The target is a DUF4219 domain-containing protein from Poaceae.

Target sequence: MGCIKDIPTLKGDNYAEWKRKLDLAFILGEVDWVLITPCPIEPAELIKGENESDADWQKRQRDNAPLVMSYDIEQKKWSLANKKCLAVVKNTIEPTILGSIPECDAVSEYLERIKSQFTGSSKTYAT

Starting binder sequence: NSEDELLKAALEARIASLYGEMIFYRRLIDESSSDLYKKEYNRRFSIAKNQSQHYQRKRREVRARIKAAKQQ

The two are predicted to dock like this:
Amino acid sequence: MGCIKDIPTLKGDNYAEWKRKLDLAFILGEVDWVLITPCPIEPAELIKGENESDADWQKRQRDNAPLVMSYDIEQKKWSLANKKCLAVVKNTIEPTILGSIPECDAVSEYLERIKSQFTGSSKTYAT
Amino acid sequence: NSEDELLKAALEARIASLYGEMIFYRRLIDESSSDLYKKEYNRRFSIAKNQSQHYQRKRREVRARIKAAKQQ
């Protein structure tokens, strides 16, 4: 399967076209879900209840182990998709513009920072 | 193949897959005796539902573009 889409280099005057082509590439590459799906949160460490029997505690530990493994798989899948998206974004931005964008770990946040530079409207986090 | 027809097919496939996931997790919620697993299955169900709604909105946009293009 060849690439069916060229993403233009983001310059000062083509944000809308760049974003549209980027979104198409992400959807067809099946990585766009990372933009709307939060990074998985590691399960909380289990703590034995004050009045919990040893048998009940051991059962909770056994039941929890597969969920921890599932988190690990889910987190790695999310991280790979996010890394791919970040690489595409960074490699389609003119170097001078790229240098002006604060680094962050999530492509969804990175894209919001780029949008803020081109739309004049701020979608800043509260606080 | 126009870009919009390809996109429509991809979105339809994802929506169908997410519908299957939602049915699967709903069954697991109903059948589980574990509060821990019910909570996790509910979390996964909610993610699938949110993704499905997102892709359904995009599908509506794509369908509108295809319809508009045919009217020209």
């Amino acid at each position: 399967m060849g690439c069916i889409k060229d993403i233009p280099t983001l310059k000062g005057d083509n944000y809308a076209e760049w974003k549209r082509k980027l979104d198409l590439a992400f959807i067809l590459g099946e990585v766009d879900w990372v933009l709307i799906t939060p990074c998985p949160i590691e399960p909380a460490e289990l703590i034995k209840g004050e009045n919990e029997s040893d048998a009940d505690w051991q059962k909770r530990q056994r039941d929890n182990a597969p969920l921890v493994m599932s988190y690990d798989i889910e987190q790695k899948k999310w991280s790979l998709a996010n890394k791919k998206c970040l690489a595409v974004v960074k490699n389609t931005i003119e170097p001078t513009i790229l240098g002006s964008i604060p680094e962050c770990d999530a492509v969804s946040e990175y894209l919001e920072r780029i949008k803020s530079q081109f739309t004049g409207s701020s979608k800043t986090y509260a606080t | 193949n126009s870009e919009d027809e390809l996109l429509k097919a991809a979105l339809e496939a994802r929506i169908a897959s997410l519908y299957g996931e939602m049915i699967f997790y709903r069954r697991l919620i109903d059948e589980s005796s574990s509060d821990l697993y019910k909570k996790e299955y509910n979390r996964r169900f909610s993610i699938a539902k949110n993704q499905s709604q997102h892709y359904q909105r995009k599908r509506r946009e794509v369908r509108a573009r295809i319809k508009a293009a045919k009217q020209q």

All structures and outcomes described here come from computation, and none has been measured in the laboratory.

## Trial 1: position 14

Changing R to Q at position 14, in the binder's first helix, is predicted to weaken binding. The arginine hydrogen-bonds to the backbone of target I27, lies against E30 and forms a salt bridge with D32. The shorter, neutral glutamine only grazes E30, so this acidic patch probably wants reach and positive charge. The starting design remains the template.

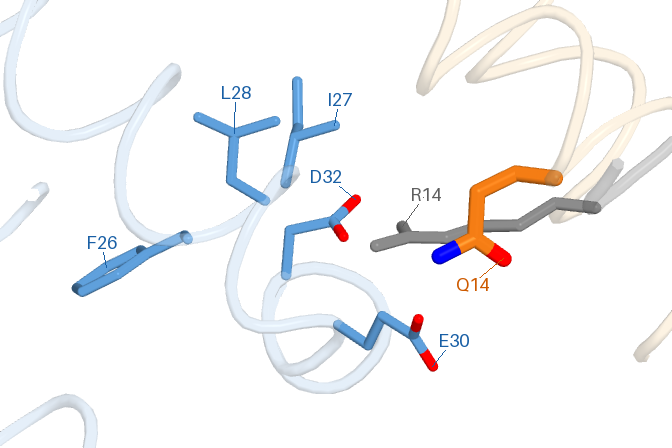
R to Q at position 14 near target I27, E30 and D32, with the old side chain gray, the new one orange and target residues blue. These views use one predicted model apiece and draw its polar contacts as dashes; the description keeps to bonds found in a majority of the models.

## Trial 2: position 36

L to R at position 36, in the second helix, gives a poorer predicted binder. Leucine rests against target D63, N64 and L67, whereas arginine hydrogen-bonds to N64 and the backbone of target A44. These polar contacts apparently do not make up for the lost packing.

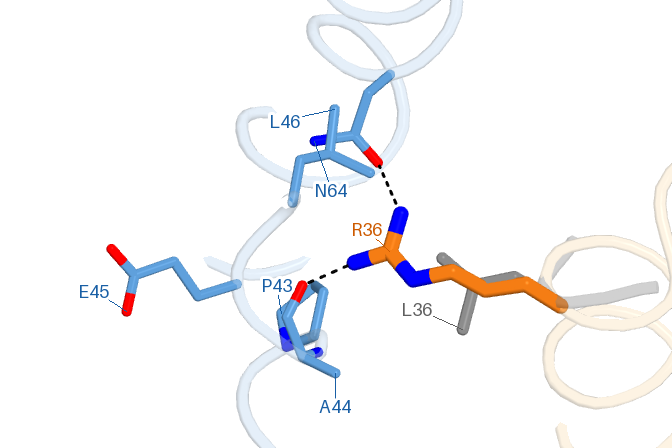
L to R at position 36 near target A44 and N64, with the old binder laid onto the new pose.

## Trial 3: position 6

The mutation L to V at position 6 is predicted to be tolerated, with no real gain or loss. Both side chains reach from the first helix to target L28, so a smaller hydrophobic residue seems sufficient. The template keeps its leucine.

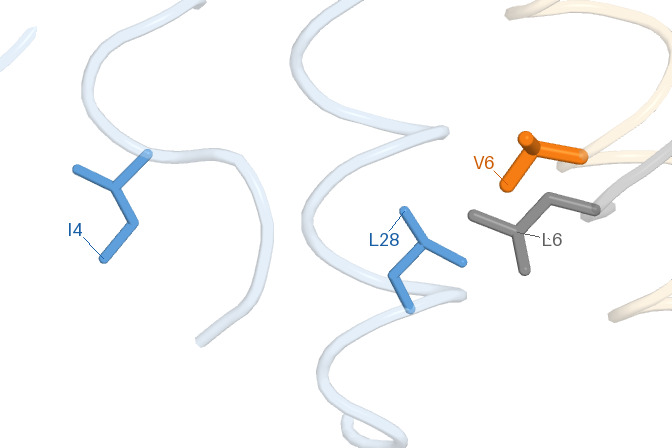
L to V at position 6, with target I4 and L28.

## Trial 4: position 44

R to E at position 44, in the second helix, is disfavored by the calculation. Arginine hydrogen-bonds to target S70, while glutamate finds no stable partner. The effect spreads: binder R43 loses its salt bridge to target E74, and binder L36 leaves target N64. R44 may therefore help seat this whole stretch of helix.

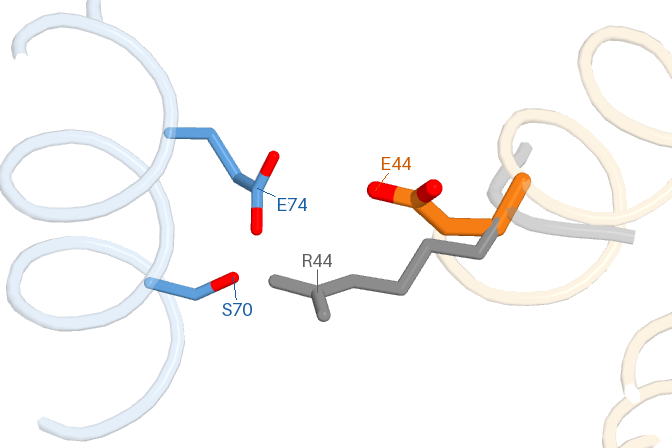
R to E at position 44, with target S70 and E74.

## Trial 5: position 14

Replacing R with S at position 14 is predicted to impair binding severely. The complex can no longer be modelled with confidence, so there are no new contacts to interpret. Serine is presumably too short to stand in for arginine at target I27, E30 and D32.

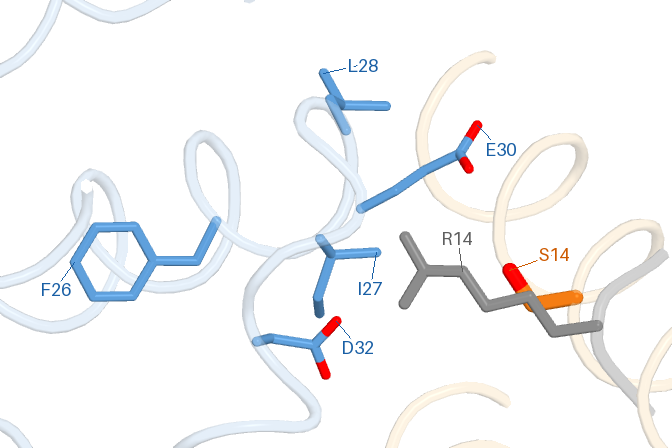
R to S at position 14, with target I27, E30 and D32.

## Trial 6: position 7

L to I at position 7, in the first helix, is predicted to be damaging. Isoleucine keeps leucine's packing against target L24 and I27 and adds L28, so the contacts do not explain the result. Branching close to the backbone may suit this helical site poorly.

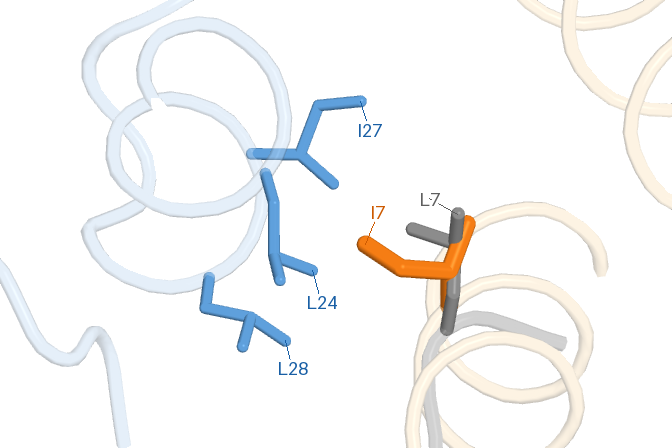
L to I at position 7, with target L24, I27 and L28.

## Trial 7: position 44

With R changed to Y at position 44, the design is a far poorer predicted binder. No reliable binding arrangement emerges. A rigid, neutral ring may be unable to fit where the flexible arginine reaches target S70.

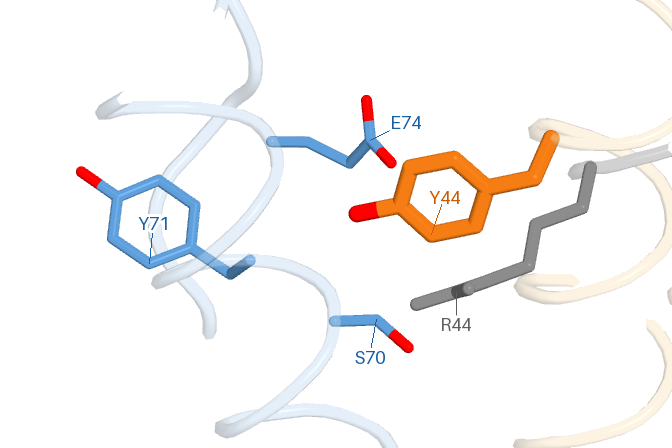
R to Y at position 44, with target S70, Y71 and E74.

## Trial 8: position 44

R to S at position 44 is predicted to weaken binding. Serine makes no lasting contact, and the losses mirror those with glutamate, including the bond to target S70 and binder R43's bridge to target E74. Since a small neutral residue also suffers, charge repulsion cannot be the whole explanation. Arginine itself seems to be needed.

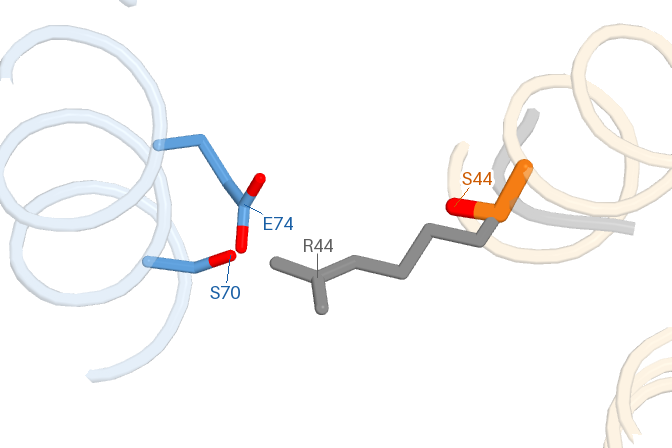
R to S at position 44, with target S70 and E74.

## Trial 9: position 14

The calculation disfavors R to H at position 14. Histidine preserves the hydrogen bond to the backbone of target I27 and the packing on E30, but not the salt bridge to D32. As with glutamine, binder L36 also slips off target N64. The backbone bond alone appears insufficient, which points to a role for arginine's charge.

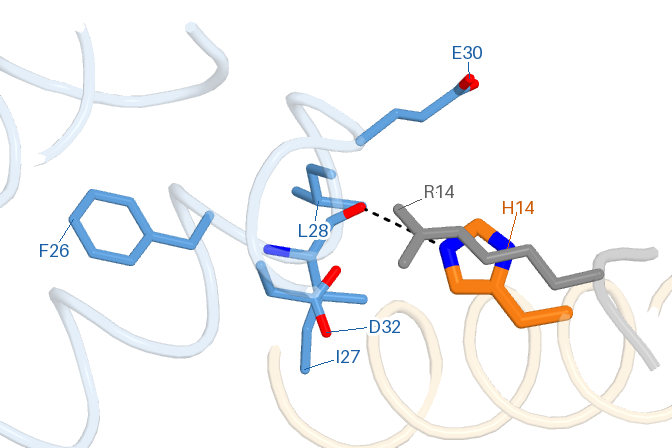
R to H at position 14, with target I27, E30 and D32.

## Trial 10: position 37

Y to F at position 37, in the second helix, leaves predicted binding essentially unchanged. Removing the hydroxyl costs a hydrogen bond to the backbone of target D63, but the ring still lies against D63 and L67 and now meets P66. Elsewhere, binder E3 gains a salt bridge to target R20. The hydroxyl looks dispensable, though the template retains tyrosine.

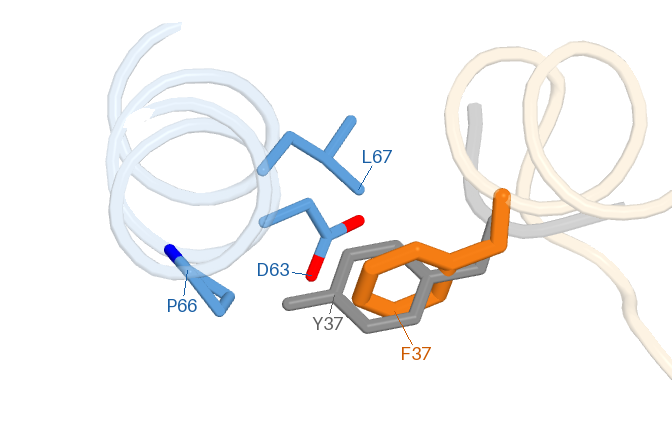
Y to F at position 37, with target D63, P66 and L67.

## Trial 11: position 37

Y to N at position 37 is predicted to be highly damaging. Asparagine touches target D63 but loses both the backbone hydrogen bond and L67. The binder shifts on the target, and its R43 parts from target E74. Set beside phenylalanine, this suggests that the ring's broad nonpolar surface holds the helix in place.

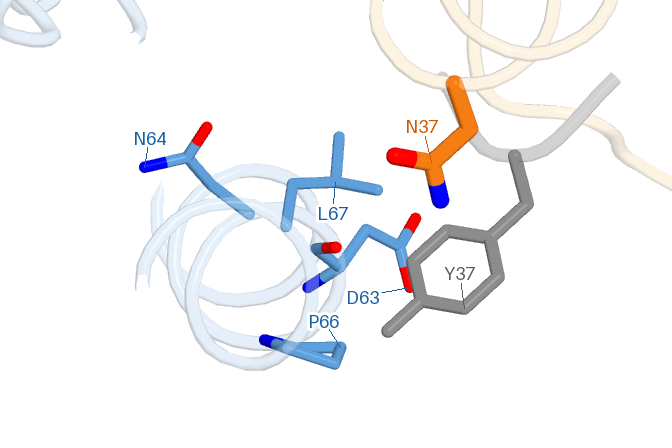
Y to N at position 37, with target D63, P66 and L67.

## Trial 12: position 50

Changing N to Q at position 50, in the second helix, is neutral in the calculation. Either amide only brushes target I36, so the extra length seems to matter little at this peripheral site. The mutation is not kept.

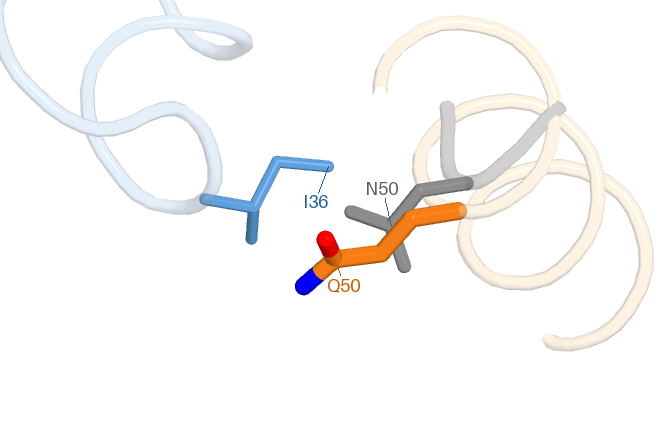
N to Q at position 50, with target I36.

## Trial 13: position 40

E to K at position 40, in the second helix, is predicted to impair binding. Glutamate packs against target L67 but sits near the like-charged E74. Lysine hydrogen-bonds to target S70 and forms a salt bridge with E74, as binder R44 now does too. However, the L67 contact goes, binder R43 loses E74, and binder L36 loses target N64. The new charge pairs may simply displace a better arrangement.

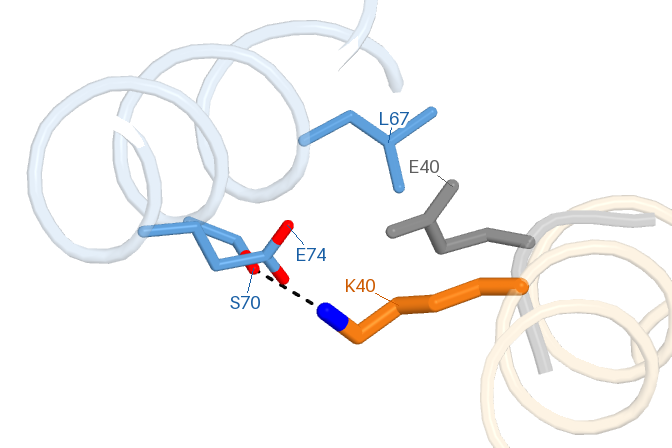
E to K at position 40, with target L67, S70 and E74.

## Trial 14: position 43

Mutating R to Q at position 43, in the second helix, yields a poorer predicted binder. The salt bridge to target E74 disappears, and glutamine makes no consistent contact in its place. Binder E40 is no longer close to E74, but any relief from repulsion seems too small to compensate.

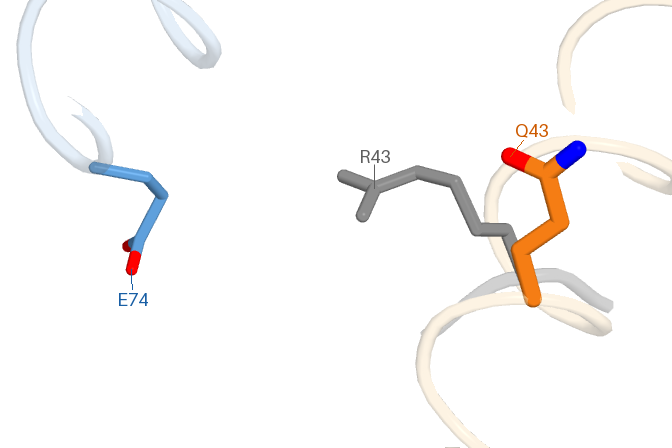
R to Q at position 43, with target E74.

## Trial 15: position 7

L to A at position 7 is predicted to improve binding. Where leucine packed against target L24 and I27, alanine only skims those residues and L28. Further along, binder Q51 gains packing on target W33, and binder H54 hydrogen-bonds to target D32, while binder R14 loses its salt bridge and Y55 its hydrogen bond to that aspartate. Binder K58 also comes near the like-charged target K19.

With such mixed changes the cause is uncertain. A small side chain may let the helices settle more comfortably than leucine or isoleucine allows, and alanine itself favors helix formation. This design becomes the template.

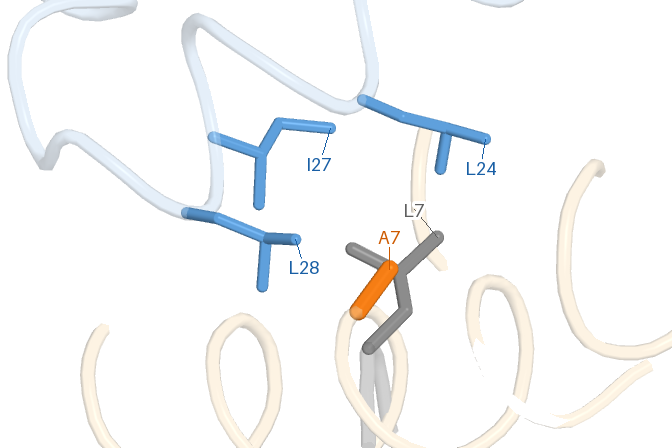
L to A at position 7, with target L24, I27 and L28.

## Trial 16: position 65

On the template carrying A7, R to F at position 65, late in the second helix, is predicted to strengthen binding. The arginine lay against target R20, putting positive charges together. Phenylalanine keeps the packing without the repulsion, and an aromatic face is generally a good partner for arginine. Binder D4 now forms a salt bridge with R20, and binder R14 regains its bridge to target D32. The mutation is carried forward.

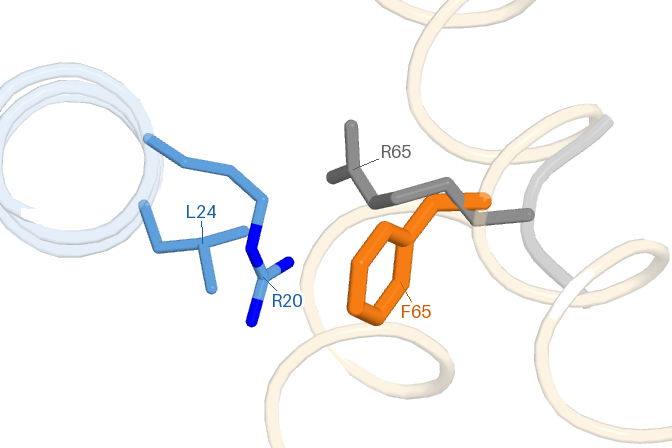
R to F at position 65, with target R20 and L24.

## The final design

The best design combines L to A at position 7 with R to F at position 65. It is a far better predicted binder than the starting design, and its interface is modelled with confidence.

Final binder sequence: NSEDELAKAALEARIASLYGEMIFYRRLIDESSSDLYKKEYNRRFSIAKNQSQHYQRKRREVRAFIKAAKQQ

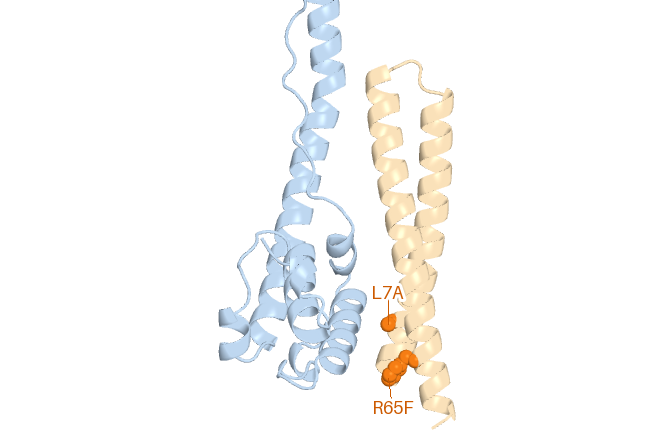
The whole final complex, with the target pale blue, the binder pale orange and the side chains that differ from the start as orange spheres.

## What this target wants

The predictions favor arginine at binder positions 14, 43 and 44. R14 engages the target's I27 backbone, E30 and D32, R43 pairs with target E74, and R44 bonds to target S70. Every replacement tried at these positions is disfavored, especially serine at 14 and tyrosine at 44.

Around target D63 and L67, the calculation prefers packing, from leucine at binder position 36 and an aromatic ring, tyrosine or phenylalanine, at 37. Binder Q51, H54 and Y55 cover the target surface from D32 to T37, although they were not mutated. Position 7 does best with a small alanine, and position 65 with a neutral aromatic residue against target R20. Positions 6 and 50 accept the conservative changes tried.

The predictions argue against a positive charge at binder position 65, a small polar residue at 37 and bulky aliphatic residues at 7. They also disfavor trading packing for new polar contacts, as with arginine at 36 or lysine at 40, even when the new charge appears to complement the target.